The binder covers a mostly helical surface on a helix-turn-helix domain protein from Acididesulfobacillus acetoxydans. Small and branched nonpolar side chains line the helices there, with charged groups among them and a short loop alongside. The binder is a nanobody that reaches this surface through its CDR2 and CDR3 loops.

Target sequence: MDSVGQLLAQLREEKGLSQAELAKLVGTTANHICDLERGKPGSIALLAKLAVVLDVPLEEVWLRGNRPEP

Starting nanobody: QVKLEESGGGLVQAGGSLRLSCAASERTFDTYNVAWFRQAPGAEREFVAVILSIEDFKYYADSVKGRFTISRDNAKVTVYLQMNNLKREDTAVYFCAVTRGYERLRRPEYFDYWGQGTQVTVSS

Computed backbone of the complex, before any changes:
Amino acid sequence: MDSVGQLLAQLREEKGLSQAELAKLVGTTANHICDLERGKPGSIALLAKLAVVLDVPLEEVWLRGNRPEP
Amino acid sequence: QVKLEESGGGLVQAGGSLRLSCAASERTFDTYNVAWFRQAPGAEREFVAVILSIEDFKYYADSVKGRFTISRDNAKVTVYLQMNNLKREDTAVYFCAVTRGYERLRRPEYFDYWGQGTQVTVSS
Repeated sequence: MDSVGQLLAQLREEKGLSQAELAKLVGTTANHICDLERGKPGSIALLAKLAVVLDVPLEEVWLRGNRPEP
Repeated sequence: QVKLEESGGGLVQAGGSLRLSCAASERTFDTYNVAWFRQAPGAEREFVAVILSIEDFKYYADSVKGRFTISRDNAKVTVYLQMNNLKREDTAVYFCAVTRGYERLRRPEYFDYWGQGTQVTVSS
């Protein structure tokens, strides 16, 4: 697995969701999801919402790629 | 330790409504992610709904989506679960649970503090 973005894309596809559908579930745009999947950093708020929707233990992986901010 | 007390359970006929409350002992309750889980006899605890400390983001299990609404009242230090159009399958003990972590928030083993549970029984 080369990046958190690639993991996000794989998990989204496994759940049968388009980028637009996932964006709607977490309250963002399809372009933003696309950017995340291509490796752009995400806010802790967006990553937390994605982790809930995708039901994955993203904290350790995403924290290594995105510095946490309490 | 956060102390949690669920209330609002009881016996209700199918199609009816109940509102569960989860009251907390901590004024900083707004910094916790709060979830409801339920457990029917002989079953594992099942995720029902969660409200995140971040932006009060809400997520529901598919089986309850559209019928249940989770909400938070920080002034009362309480989270609610409004349950409408109840079905026999909703019969269970309902638990609230909290954590500040952001790992697997649909899995009960990732929550730090739990209430004692409140029984919801839906009759036909």

Residues are numbered sequentially along each chain, with no antibody numbering scheme. All structures and all changes in binding come from computation, and none has been measured.

In the starting model, the binder's CDR2 lies against the helices. Its L52 and Y59 touch target V52, I54 touches target A45, and E55 forms a salt bridge with target K49. In CDR3, Y102 meets target A48, L105 meets V52, R104 rests on P57, and R106 and R107 pair with D55. Each candidate is built on the baseline, the best design so far, and compared with it.

The first candidate, F57->R in CDR2, is predicted to strongly disfavor binding. In the baseline, the binder's phenylalanine lies across target L25, V26, K49 and V53. With arginine there is no reliable pose, so the new contacts cannot be read. A positive charge is probably a poor match for a nonpolar patch bordered by lysine.

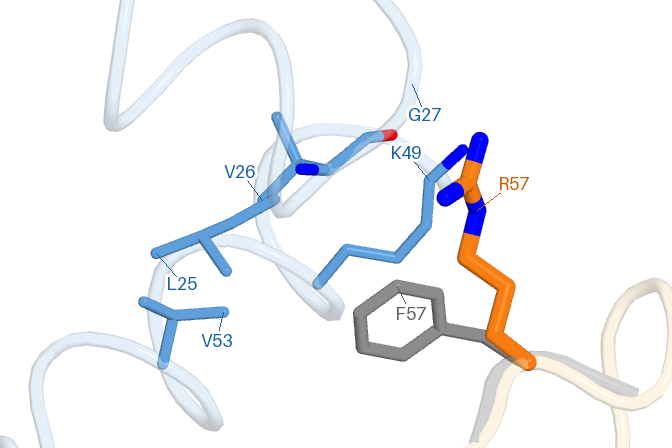
F57->R, laid onto the earlier design's pose, is shown with the old side chain in gray, the new one in orange and target L25, V26, G27, K49 and V53 in blue. In every panel, a dashed line is a polar contact in that particular model; only those that persist from model to model count as bonds in the text.

F57->D also registers a large drop in predicted affinity. Aspartate might in principle pair with target K49, but it offers little to the leucine and valines that the ring covers, and again the complex cannot be modelled with confidence. Charge of either sign appears unwelcome here.

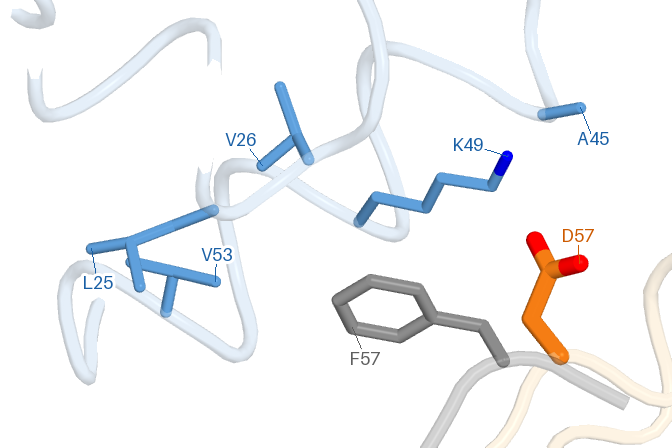
F57->D is shown with target L25, V26, A45, K49 and V53.

For the candidate combining T31->D and L52->I, computed affinity rises relative to the baseline. Position 31, in CDR1, makes no lasting contact with the target before or after. Isoleucine at binder position 52 packs against target V52, as leucine does. Nearby, binder E55 gains packing on K49 and F57 reaches V52, while R106 loses its salt bridge to D55. The branched side chain may help CDR2 settle, but neither swap is tested alone, so neither can take the credit. Both carry forward into the new baseline.

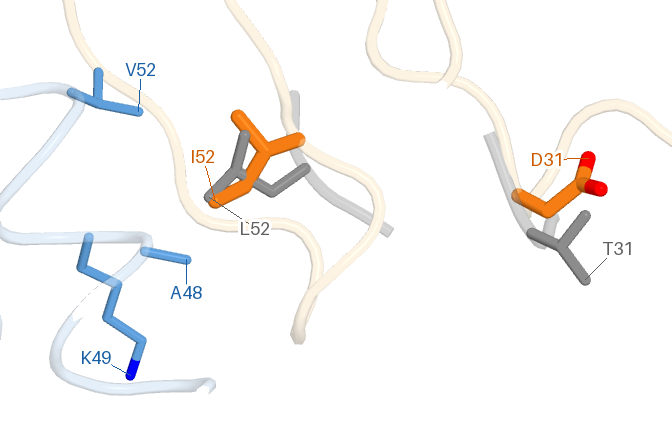
L52->I and T31->D are shown with target A48, K49 and V52.

Binding-wise, Y102->I in CDR3 is predicted to be impaired. In the current baseline, the tyrosine packs against target A48 and L58, and its backbone forms a hydrogen bond with the backbone of L58. Isoleucine keeps only the packing on L58, and binder E55 also loses its packing on K49. The shorter side chain seems unable to span the distance to A48.

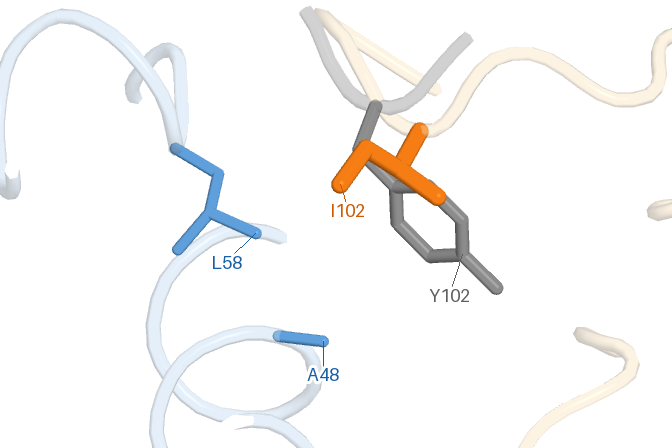
Y102->I is shown with target A48 and L58.

Together, I54->F and Y102->F disfavor binding in the prediction. At binder position 54, phenylalanine extends the contact from target A45 to I44 and A48. At 102, it keeps the tyrosine's packing and backbone hydrogen bond, and binder I52 gains a contact with K49. These contacts do not explain the decline, and the two swaps cannot be separated. Touching more of the target does not guarantee a better design.

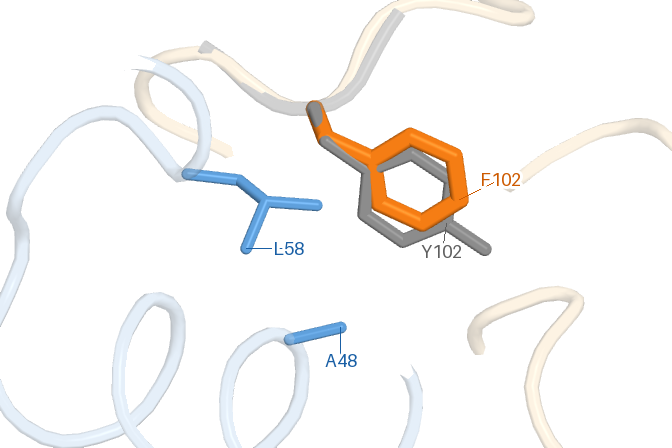
Y102->F, one swap of the pair, is shown with target A48 and L58.

With F57->S, predicted affinity goes sharply down. The baseline ring covers target L25, V26, K49, V52 and V53, whereas the serine variant has no dependable pose. Serine is uncharged, so charge cannot be the whole problem at this position. Losing the broad nonpolar surface is the likelier common cause.

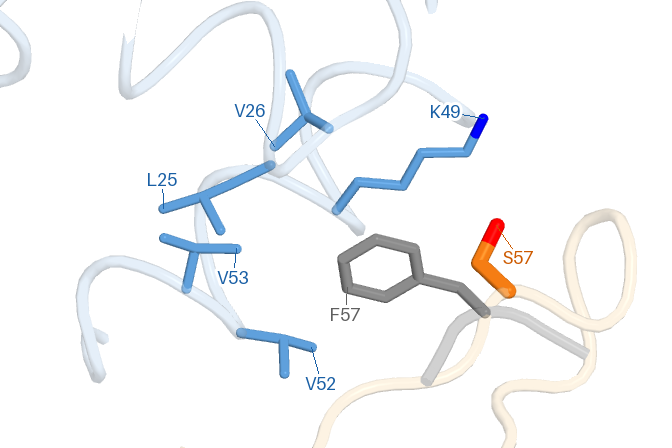
F57->S is shown with target L25, V26, K49, V52 and V53.

For E103->L, modelled affinity falls. The binder's glutamate only grazes target V56, P57 and L58, and leucine brushes the same residues plus E59. Removing an acid near the target's E59 might look helpful, but leucine finds no substantial packing in return. Such faint contacts give no clear reason for the result.

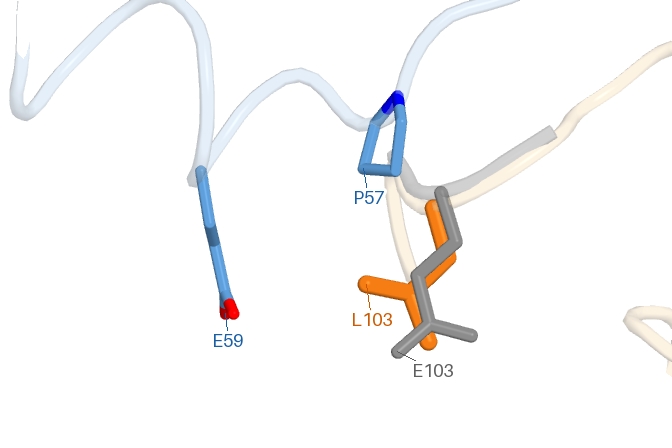
E103->L is shown with target P57 and E59.

The Y102->W candidate has improved predicted binding. Tryptophan retains the packing on target A48 and L58 and the backbone hydrogen bond to L58, while binder R106 recovers its salt bridge with D55. The partners at 102 are unchanged, so the larger ring probably fills the space between them more fully, and it may steady the rest of CDR3. W102 joins the baseline.

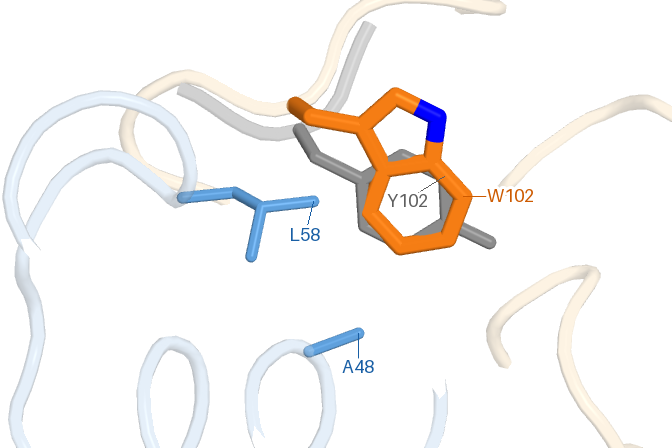
Y102->W is shown with target A48 and L58.

W102->M is predicted to disfavor binding. Methionine keeps the packing and backbone hydrogen bond at target L58 but gives up A48. Binder I52, which touches A48 in this baseline, loses that contact too, and binder E103 comes close to the like-charged target E59. As with isoleucine, being nonpolar seems insufficient without the reach of a ring.

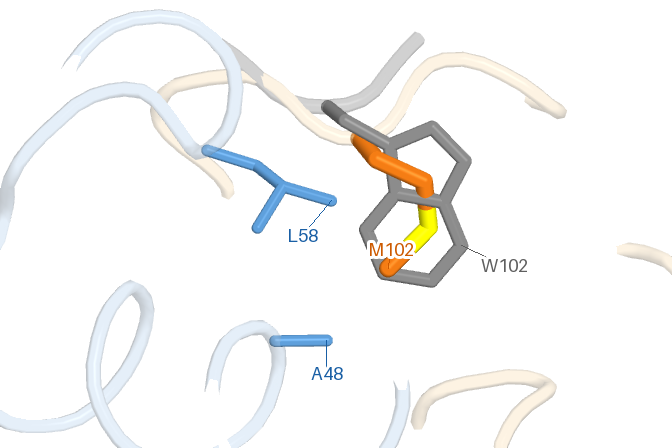
W102->M is shown with target A48 and L58.

The pair F57->W and R104->E brings a steep loss of computed affinity. Tryptophan at 57 still touches target V26, K49, V52 and V53, but misses L25. Glutamate at 104 packs on V56 and P57 and lacks the arginine's hydrogen bond to the backbone of D55. Binder R106 gains packing on V52, but I52 loses A48 and V52, and E55 loses its packing on K49. An oversized ring could displace CDR2, and an added acid could be unwelcome near D55. Either or both may be responsible.

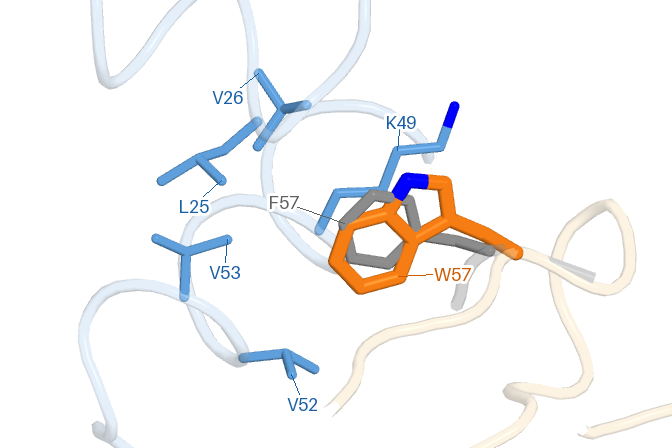
F57->W, one swap of the pair, is shown with target L25, V26, K49, V52 and V53.

For F57->I, predicted affinity falls far below the baseline. The phenylalanine's contacts, spread from target L25 to V53, give way to a complex with no trustworthy pose. Since isoleucine is itself hydrophobic, this suggests that the patch needs the size and flat shape of the ring as well as its nonpolar character.

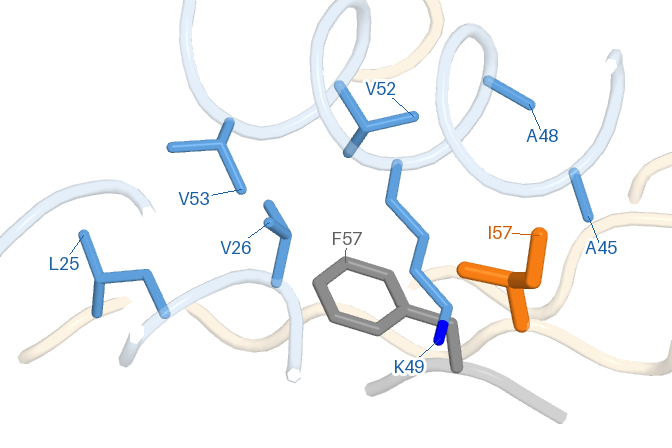
F57->I is shown with target L25, V26, A45, A48, K49, V52 and V53.

In the candidate carrying E55->Q and W102->M, modelled binding is impaired. Glutamine still packs on target K49, but a neutral hydrogen bond replaces the salt bridge. Methionine again holds L58 and misses A48. Because W102->M is unfavorable by itself, this candidate cannot tell us what the salt bridge is worth.

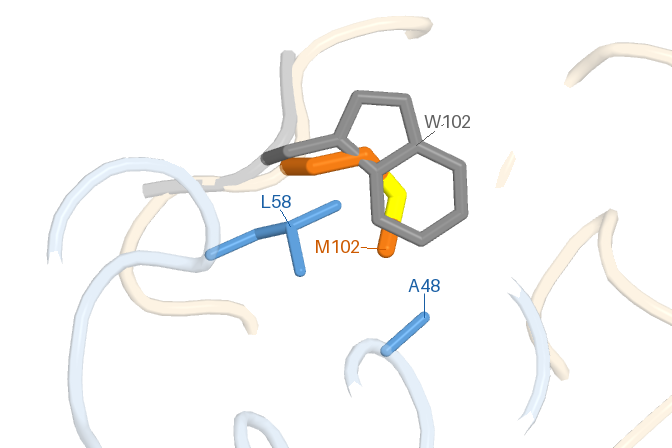
W102->M, here paired with E55->Q, is shown with target A48 and L58.

Making I52->S and L105->S together is predicted to weigh heavily against binding. In the baseline, binder I52 packs on target A48 and V52, and L105 meets V52 from CDR3. Neither serine holds a stable contact. Binder R106 gains a hydrogen bond to the backbone of V53, which evidently does not compensate. Uncovering target V52 from both loops is a plausible cause, though each swap's share is unknown.

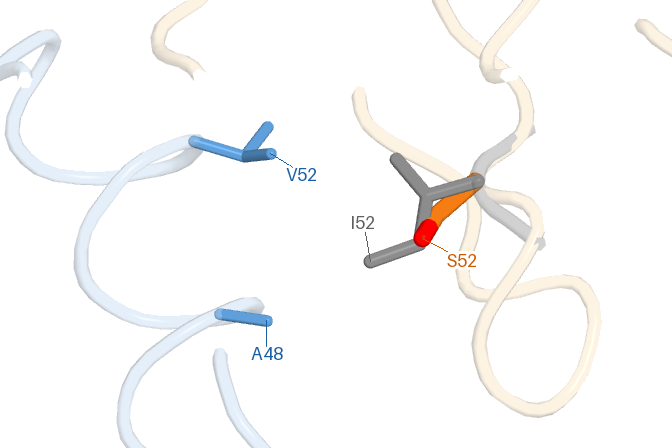
I52->S, one swap of the pair, is shown with target A48 and V52.

R106->N sends predicted affinity a long way down. The binder's arginine packs against target D55, forms a salt bridge with it and donates a hydrogen bond to the backbone of V52, though it also sits near the positive K15. Asparagine keeps just a hydrogen bond to D55. Elsewhere, binder I52 loses A48 and E55 loses its packing on K49. The short polar side chain relieves the charge repulsion but seems to supply too little in place of arginine's contacts.

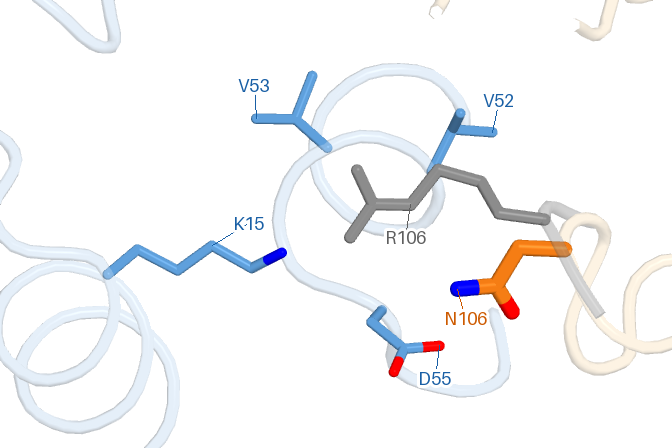
R106->N is shown with target K15, V52, V53 and D55.

When E103->L is tried on the baseline that contains W102, computed affinity falls again. Leucine still only skims target V56, P57, L58 and E59, much as glutamate skims the first three, and binder E55 loses its packing on K49. The local contacts remain uninformative, but the result holds in both backgrounds.

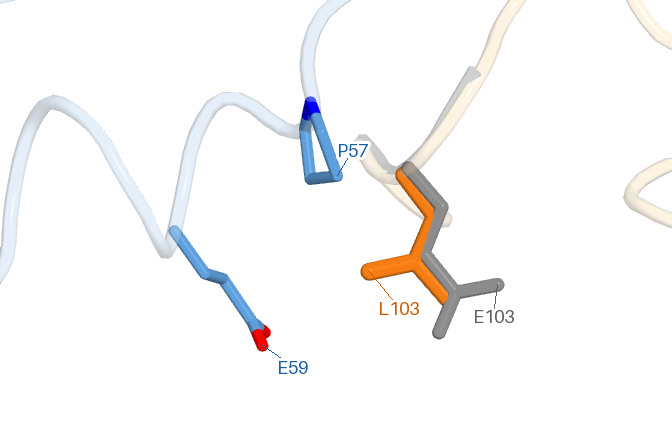
E103->L is shown with target P57 and E59.

Predicted binding is severely impaired by W102->G. The backbone hydrogen bond to target L58 survives, but the packing on A48 and L58 disappears. Binder R104 loses its hydrogen bond to the backbone of D55, and E103 approaches target E59. Glycine probably leaves a gap and loosens the loop. It fares worse than methionine, which at least keeps the L58 packing.

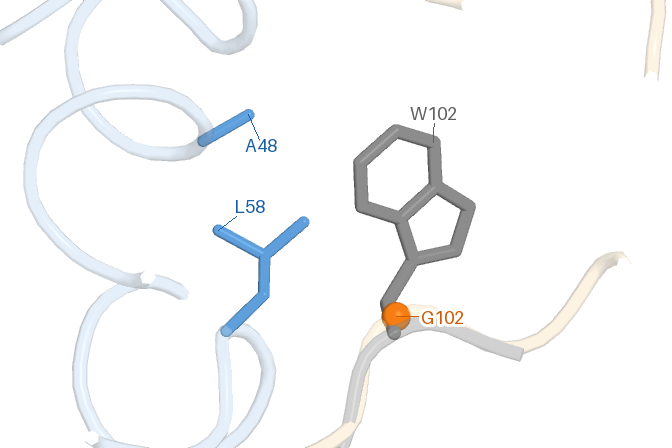
W102->G is shown with target A48 and L58.

R106->I is predicted to favor binding. Isoleucine gives up the salt bridge with target D55 and the hydrogen bond to V52, but it still packs on D55 and puts no positive charge beside K15. Binder R104 now packs on D55 as well. Asparagine also removes the charge, so that alone cannot explain the gain. The benefit more likely comes from removing it while preserving the packing, with binder R107 available to pair with D55. I106 enters the baseline.

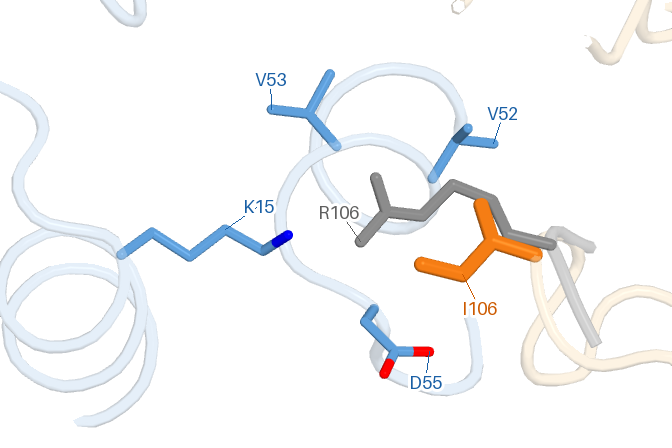
R106->I is shown with target K15, V52, V53 and D55.

On this baseline, F57->R produces a large decrease in expected affinity. The ring's packing on target L25, V26, K49, V52 and V53 is once more replaced by an uncertain pose. The swaps accumulated elsewhere apparently do not make the phenylalanine dispensable.

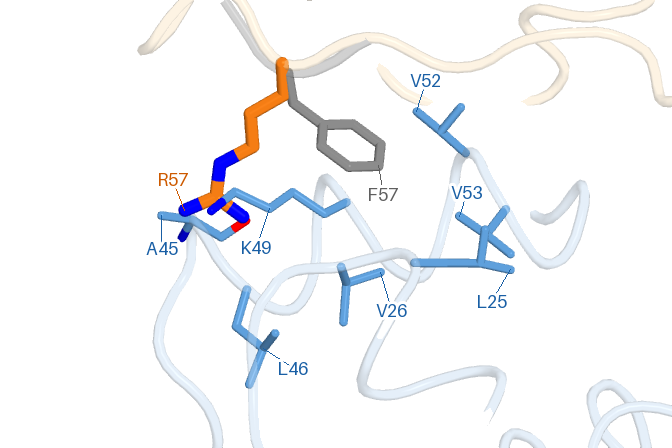
F57->R, laid onto the earlier design's pose, is shown with target L25, V26, A45, L46, K49, V52 and V53.

The best design overall carries T31->D, L52->I, Y102->W and R106->I. It is predicted to bind far better than the starting nanobody, and its interface is modelled with confidence.

Final nanobody: QVKLEESGGGLVQAGGSLRLSCAASERTFDDYNVAWFRQAPGAEREFVAVIISIEDFKYYADSVKGRFTISRDNAKVTVYLQMNNLKREDTAVYFCAVTRGWERLIRPEYFDYWGQGTQVTVSS

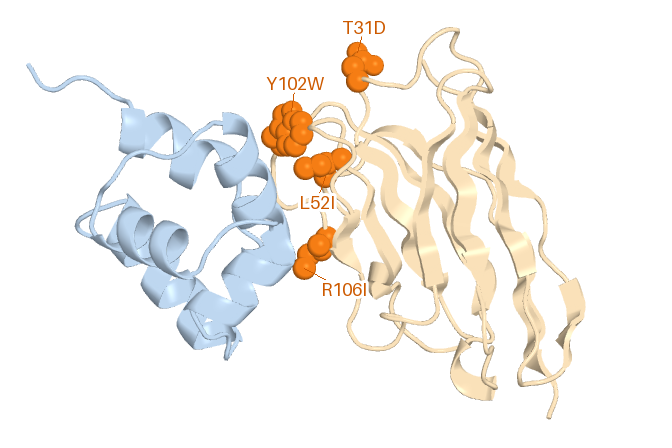
The whole final complex is shown with the target in pale blue, the binder in pale orange and the side chains that differ from the start as orange spheres.

On this target, the predictions favor a binder that covers the nonpolar helical surface with well-fitting side chains. Binder position 57 wants phenylalanine over target L25, V26, K49, V52 and V53. Position 102 wants a large aromatic, best of all tryptophan, spanning target A48 and L58. Binder I52 and L105 supply aliphatic packing around target V52, alongside Y59, while I54 covers A45. At position 106, isoleucine against target D55 is preferred to arginine near K15.

The favored design also keeps binder E55 paired with target K49, and R104 and R107 at target D55, although no candidate isolates their contributions. The predictions argue against charged, small or branched replacements at 57, non-aromatic residues at 102, serines at 52 and 105 together, asparagine at 106 and leucine at 103.